# Side-chain edits in a minibinder against phage minor structural protein GP20

The target was phage minor structural protein GP20 from Tissierellia, possibly a single domain of it.

Target sequence: MKTEELKAIGLTEEQIAEVFKLKGKEIGELNNKISVLEAEKNSLTEQINTANAEISSYKDLDIETIKKNAQDYKQKYDDLVIQSQNEMKQLQFNHTIENALTKSNAKNIKAVKSLLDLETLTNSKDLTTDLENAINALKESEAYLFNIEDNGDSSVGGSNTLPAGQDLSKMSYEDFLKSYK

Starting binder sequence: SSESERRRLRKEIKALQRIIPRIKRAIEEMRREAEAGEATEETEQEIRFLERNAEIAHVRLILAEFELLLS

Computed backbone of the complex, before any changes:
């Protein structure tokens, strides 16, 4: 953009000076954007180089050793998944028990929980029904463990949240993994 | 195609690399709260579950890297 071209359009010297000032600001803004994009490109390039170096270290290994290690890790993965699913079921079971005891107005949840046949309940095919029946039986035989004011709380679980801010009682294992994606 | 499979593996690797530090931060936060306050049996159970899942995510990352290397 030349001064002569702007004069040919009929701009005054003052208008030409303002055009160059605005152009300089625009060029400065573009240079700042270029600098940011170059920094981003350099960061991504470093990440790629790090990944390539890691891959190259694996290519120096015997392929049969790599396949054996992959098979060993697959077995480890399968075992860990089973363990995690069992741990999640245990957390869900404990939450269900404690929530039901809270709703039953138990004076001491730990004391009442100790009187439940937890082995039978954990294998129950209908935990909600079996737990309700077990609690009602305790209310009849051990009434002193409960507050007499039994208004019945029809609120269903899911209002309680685990300390980590997640409610595992309502989440499948697969959904738990997806929440971290 | 094998190129499509390699793209899937790279996407999975990136997702796992993001997930692992998030799980570790959640574990660290729970342990800090347990030290400052009351450590319950339920708290310890949840920490163990999160530690298990961090280990699972790490193993999945290793498997995806091996599969990409062998592809």
């Amino acid at each position: 953009m030349k001064t002569e071209e702007l004069k040919a359009i009929g701009l005054t010297e003052e208008q030409i000076a303002e055009v160059f000032k605005l152009k300089g600001k625009e060029i400065g803004e573009l240079n700042n954007k270029i600098s940011v994009l170059e920094a981003e490109k350099n960061s991504l390039t470093e990440q790629i180089n790090t990944a390539n170096a890691e891959i190259s270290s694996y290519k120096d290994l015997d392929i049969e050793t790599i396949k054996k290690n992959a098979q060993d890790y697959k077995q480890k993965y399968d075992d860990l998944v089973i363990q995690s699913q069992n741990e999640m079921k245990q957390l869900q079971f404990n939450h269900t028990i404690e929530n039901a005891l809270t709703k039953s107005n138990a004076k001491n949840i730990k004391a009442v929980k100790s009187l439940l046949d937890l082995e039978t309940l954990t294998n129950s095919k209908d935990l909600t029904t079996d737990l309700e029946n077990a609690i009602n039986a305790l209310k009849e035989s051990e009434a002193y463990l409960f507050n007499i004011e039994d208004n019945g709380d029809s609120s269903v679980g899911g209002s309680n949240t685990l300390p980590a801010g997640q409610d595992l009682s309502k989440m499948s294992y697969e959904d738990f993994l997806k929440s971290y994606k | 195609s094998s190129e499509s499979e390699r793209r899937r593996l790279r996407k999975e690797i990136k997702a796992l690399q993001r997930i692992i530090p998030r799980i570790k931060r959640a574990i660290e936060e729970m342990r800090r709260e347990a030290e400052a306050g009351e450590a319950t049996e339920e708290t310890e159970q949840e920490i163990r579950f999160l530690e298990r899942n961090a280990e699972i995510a790490h193993v999945r990352l290793i498997l995806a890297e091996f599969e990409l290397l062998l592809s």

All structures and outcomes were computed rather than measured, with each effect judged by comparing predicted interfaces.

## 1. Binder positions 23 and 56

After p.Ile23Tyr and p.Ile56Ala, predicted affinity was higher than for the starting design. On the binder's first helix, Ile23 had rested against target Tyr180, whereas tyrosine met target Leu168 and Phe176. On the second helix, shortening Ile56 to alanine gave up target Tyr77 and Val81 but preserved contact with Leu80 and Tyr173. The binder shifted, bringing its Ile19 onto target Phe176 and its Leu50 from that ring to Leu168. Neither edit could be credited alone, and both were carried forward in what became the current lead.

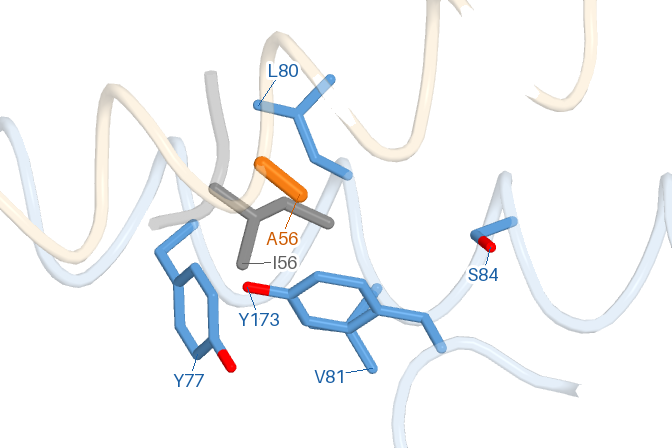
The p.Ile56Ala site with target Tyr77, Leu80, Val81 and Tyr173, showing the old side chain in gray, the new one in orange and target residues in blue. Throughout, dashed lines are the polar contacts of just the one model drawn; the discussion ignores those that don't recur across predictions.

## 2. Binder positions 55 and 70

Upon p.Glu55Lys and p.Leu70Met, the complex was predicted to form far less readily than with the current lead. Binder Glu55 had touched target Leu80, and binder Leu70 had lain against target Ile66 and Lys67. The variant could not be placed reliably. Reversing the charge near target Lys76, which formed a salt bridge with Glu55 in the starting design, may have been unfavorable, but the methionine could also have contributed.

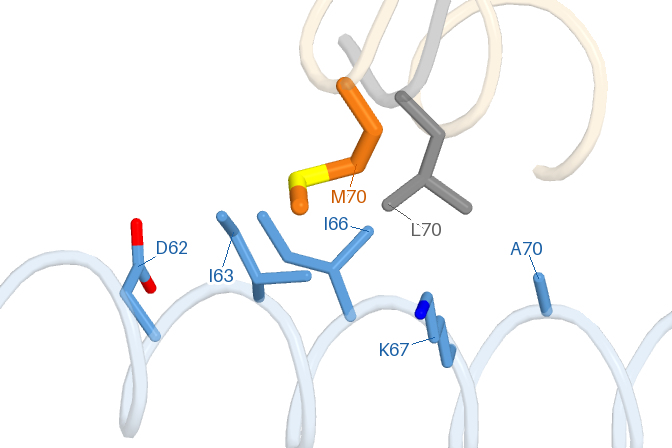
The p.Leu70Met site with target Ile63, Ile66 and Lys67, with the variant superimposed on the earlier pose.

## 3. Binder position 60

With p.Arg60Met, the binder's predicted hold on the target loosened greatly. Arg60 had lain against target Tyr77, and the variant had no dependable binding pose. Arginine can offer an aromatic ring both an aliphatic stem and a positive charge, so methionine may have supplied only part of what this site needed.

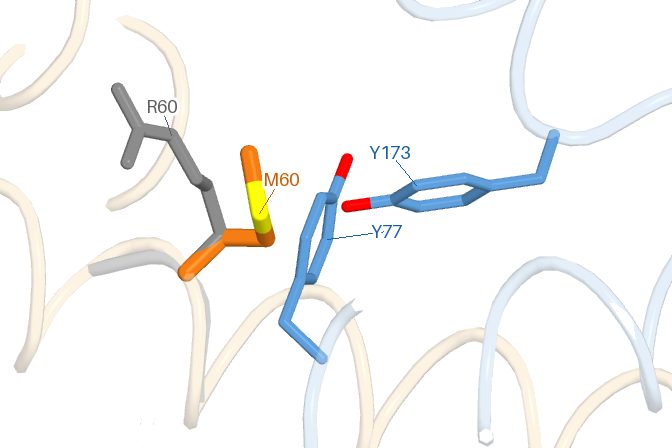
The p.Arg60Met site with target Tyr77 and Tyr173, with the variant overlaid on the earlier pose.

## 4. Binder positions 16 and 22

Modeling suggested that p.Leu16Met and p.Arg22Ile greatly loosened binding relative to the current lead. On the binder's first helix, Leu16 had only grazed target Tyr173, while Arg22 had hydrogen-bonded to target Gln166. Isoleucine cannot make that side-chain bond, but the variant's placement was too uncertain to show new contacts, and the loss could not be assigned to either edit.

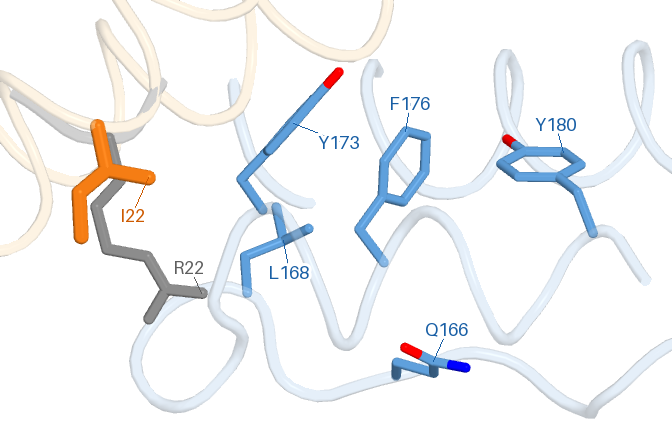
The p.Arg22Ile site with target Gln166, Leu168, Phe176 and Tyr180.

## 5. Binder positions 23 and 33

For p.Tyr23Met and p.Glu33Asp, the prediction was essentially no change in affinity. Binder residue 23 exchanged target Leu168 and Phe176 for Leu177 and Tyr180, while neither acid at position 33 engaged the target consistently. As the pose shifted, target Phe176 lost binder Ile19 but gained binder Leu50 and Asn53. This hydrophobic patch thus appeared to accept more than one arrangement. The edits were not retained.

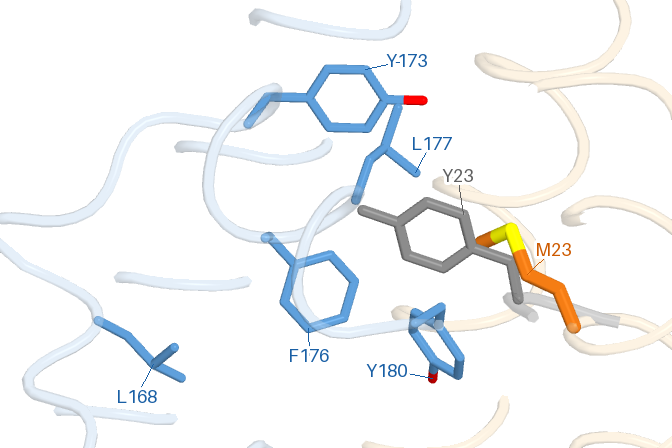
The p.Tyr23Met site with target Leu168, Phe176, Leu177 and Tyr180.

## 6. Binder position 53

The p.Asn53Tyr variant was predicted to bind far worse than the current lead. Asn53, midway along the binder's second helix, had hydrogen-bonded to target Ser84 and touched Tyr173. No trustworthy pose emerged with tyrosine. The large ring probably crowded a site suited to a compact amide and could not reproduce its hydrogen bond.

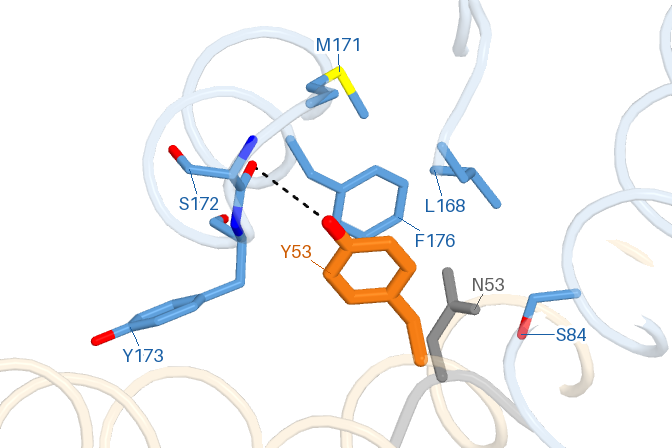
The p.Asn53Tyr site with target Ser84, Tyr173 and Phe176.

## 7. Binder positions 56 and 60

After p.Ala56Met and p.Arg60Met, computed affinity was much lower. Binder Ala56 had contacted target Leu80 and Tyr173; methionine reached Tyr77, Leu80, Val81 and Ser169 instead. Binder Met60 still touched target Tyr77, but the pose moved, separating binder Ile19, Phe49 and Leu50 from target Phe176, Glu87 and Leu168, respectively. Added bulk at position 56 may have displaced the helix. However, p.Arg60Met had already been very costly alone, so Met56 could not be blamed with certainty.

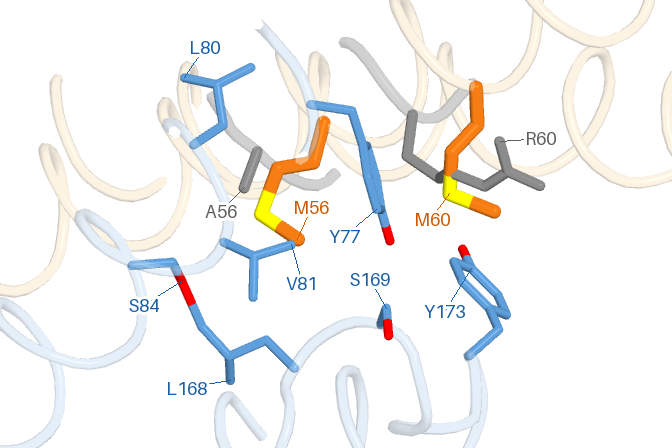
The p.Ala56Met and p.Arg60Met sites with target Tyr77, Leu80, Val81, Ser169 and Tyr173.

## 8. Binder positions 52 and 59

Upon p.Arg52Gln and p.Val59Arg, the complex was expected to form much less readily. Binder Arg52 had lain along target Leu80 and Ser84, hydrogen-bonded to Gln83 and formed a salt bridge with Glu87. Binder Val59 had nestled among target Tyr73, Lys76, Tyr77 and Leu80. The variant adopted a different pose in which neither new residue made lasting contact. Removing the ion pair and pushing a long cation into a largely nonpolar site were both plausible causes.

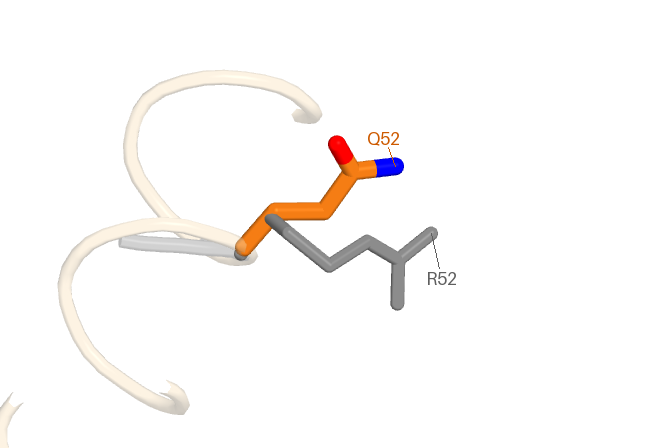
The p.Arg52Gln site, with the old binder superimposed on the new pose and no target residue near enough to be drawn.

## 9. Binder position 19

With p.Ile19Leu, the modeled hold on the target was about unchanged. Binder Ile19 had touched target Phe176 and Tyr180, whereas leucine kept only Phe176. The similar size and hydrophobicity of the two isomers probably explained this tolerance. The current lead kept isoleucine.

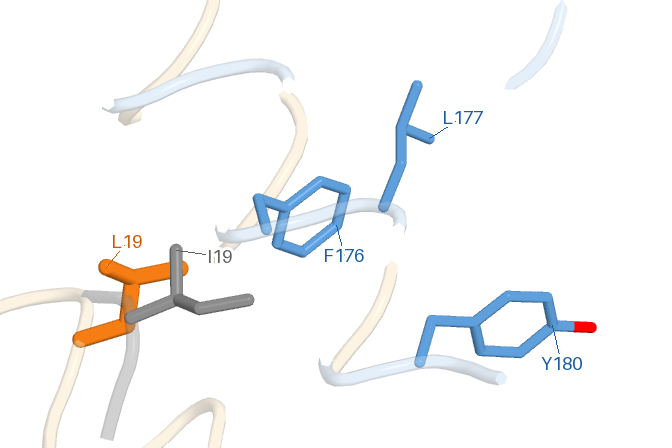
The p.Ile19Leu site with target Phe176, Leu177 and Tyr180.

## 10. Binder positions 16 and 63

The modeled complex suggested that p.Leu16Phe and p.Leu63Met markedly loosened binding. Binder residue 16 lost its marginal contact with target Tyr173. Binder residue 63 stayed against target Tyr73 and Lys74 but traded Ala70 for Tyr77. In the shifted pose, binder Ala26 reached target Tyr180, and binder Leu50 left target Leu168. These modest exchanges did not readily explain so large a loss, and neither edit was tested alone.

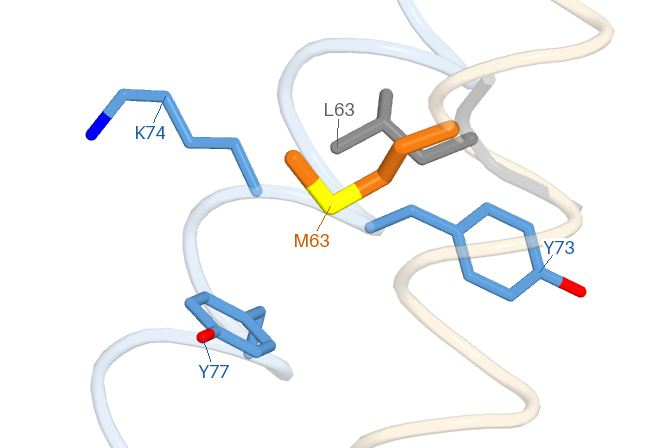
The p.Leu63Met site with target Tyr73, Lys74 and Tyr77, with the old binder overlaid on the new pose.

## 11. Binder position 30

For p.Met30Lys, the predicted outcome was a gain of affinity. Met30, on the binder's first helix, had no persistent target partner, while lysine brushed Asp167 and Ser169 in a target loop. Along the same helix, binder Arg18, Ile19 and Tyr23 gained contacts with target Tyr180, Leu177 and Tyr173, respectively. A positive charge near the aspartate may have helped seat the helix, although no salt bridge was evident. The edit was carried forward, and this variant became the current lead.

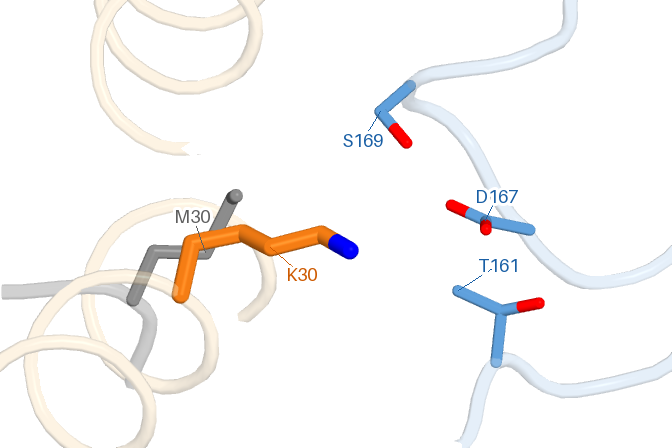
The p.Met30Lys site with target Thr161, Asp167 and Ser169.

## 12. Binder position 56

The p.Ala56Glu variant was expected to bind much worse than the current lead. Binder Ala56 now sat against target Tyr77 and Tyr173, and with glutamate the complex could not be modeled convincingly. Burying a carboxylate between these rings would probably carry a heavy cost in lost hydration.

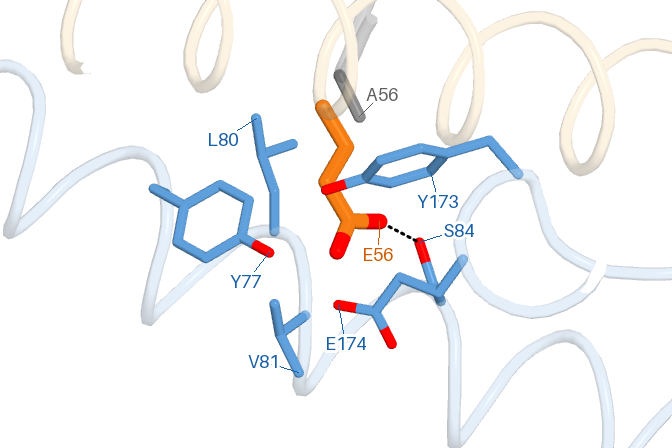
The p.Ala56Glu site with target Tyr77, Leu80, Val81, Tyr173 and Glu174.

## 13. Binder position 22

After p.Arg22Met, predicted affinity was about the same. In the current lead, binder Arg22 lay against target Phe176 and hydrogen-bonded to Tyr180; methionine touched both rings without that bond. Binder Glu12 gained a salt bridge with target Lys181, while binder Ala26 lost target Leu168. The arginine's charge therefore seemed dispensable here, perhaps because another long side chain could cover the same rings. The edit was not kept.

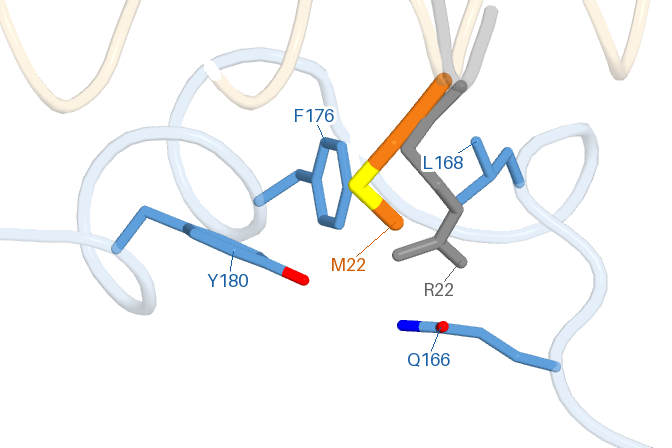
The p.Arg22Met site with target Phe176 and Tyr180, alongside Gln166 and Leu168.

## 14. Binder position 56

Upon p.Ala56Ser, the complex was computed to form far less readily. Serine kept target Tyr173 but lost Tyr77. Binder Leu16 and Ala57 also came against target Tyr173, while binder Ala26 left target Leu168. Since serine is scarcely larger than alanine, its polarity or weaker helix-forming tendency was a likelier cause than crowding.

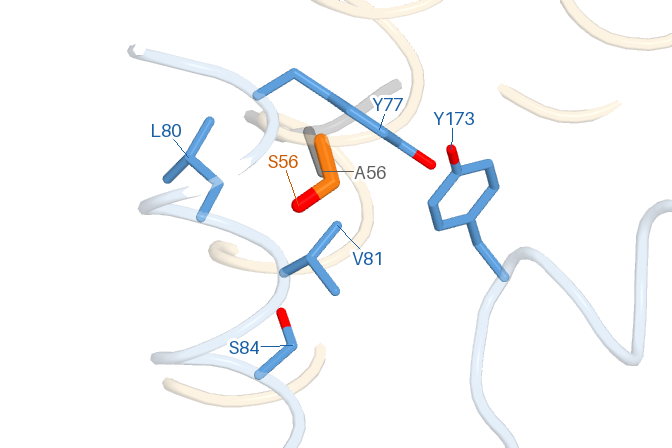
The p.Ala56Ser site with target Tyr77, Leu80, Val81 and Tyr173.

## 15. Binder position 66

With p.Phe66Asp, the predicted hold on the target loosened sharply. Near the end of the binder's second helix, Phe66 had covered target Asn69, Ala70 and Tyr73, whereas aspartate touched only target Ile66. The pose shifted, and although binder Glu55 gained target Lys76, binder Arg18 and Ile19 both lost target Tyr180, with Ile19 also leaving Leu177. A short, charged side chain apparently could not replace the broad nonpolar face of the ring.

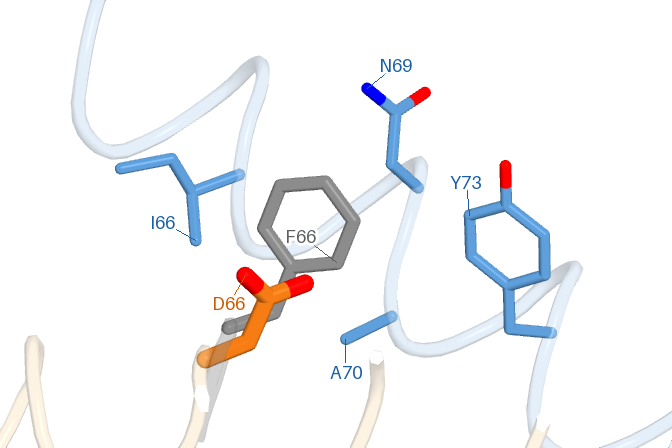
The p.Phe66Asp site with target Ile66, Asn69, Ala70 and Tyr73.

## The final design and the target's preferences

The best design came from round 11 and carried p.Ile23Tyr, p.Met30Lys and p.Ile56Ala. It was predicted to bind far better than the starting design, through a confidently modeled interface.

Final binder sequence: SSESERRRLRKEIKALQRIIPRYKRAIEEKRREAEAGEATEETEQEIRFLERNAEAAHVRLILAEFELLLS

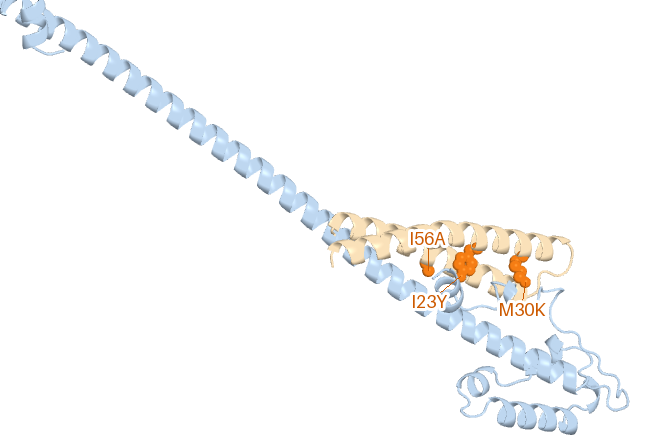
The whole final complex, with the target in pale blue, the binder in pale orange and side chains that differ from the start as orange spheres.

The predictions favored a largely nonpolar second helix laid along the target's helical surface from Ile63 to Asn94. Binder Phe49, Val59, Leu63, Phe66 and Leu70 supplied much of this face, although of these only Phe66 was edited alone. Position 56 appeared to need a nonpolar side chain, with alanine in the best design. Polar and charged residues were favored at specific points: binder Asn53 for target Ser84, Arg60 against target Tyr77 and, on less direct evidence, Arg52 for target Glu87.

The first helix, facing target Leu168, Phe176, Leu177 and Tyr180, was more permissive. The models accepted isoleucine or leucine at binder position 19, arginine or methionine at 22, and tyrosine or, in a paired edit, methionine at 23. They preferred lysine to methionine at 30, near target Asp167.

The predictions argued most clearly against a bulky ring at binder position 53, serine or glutamate at 56, methionine at 60 and aspartate at 66. Replacing binder Leu16, Arg52, Glu55, Val59, Leu63 or Leu70 also accompanied large predicted losses, but only in paired edits, which left their individual requirements unresolved.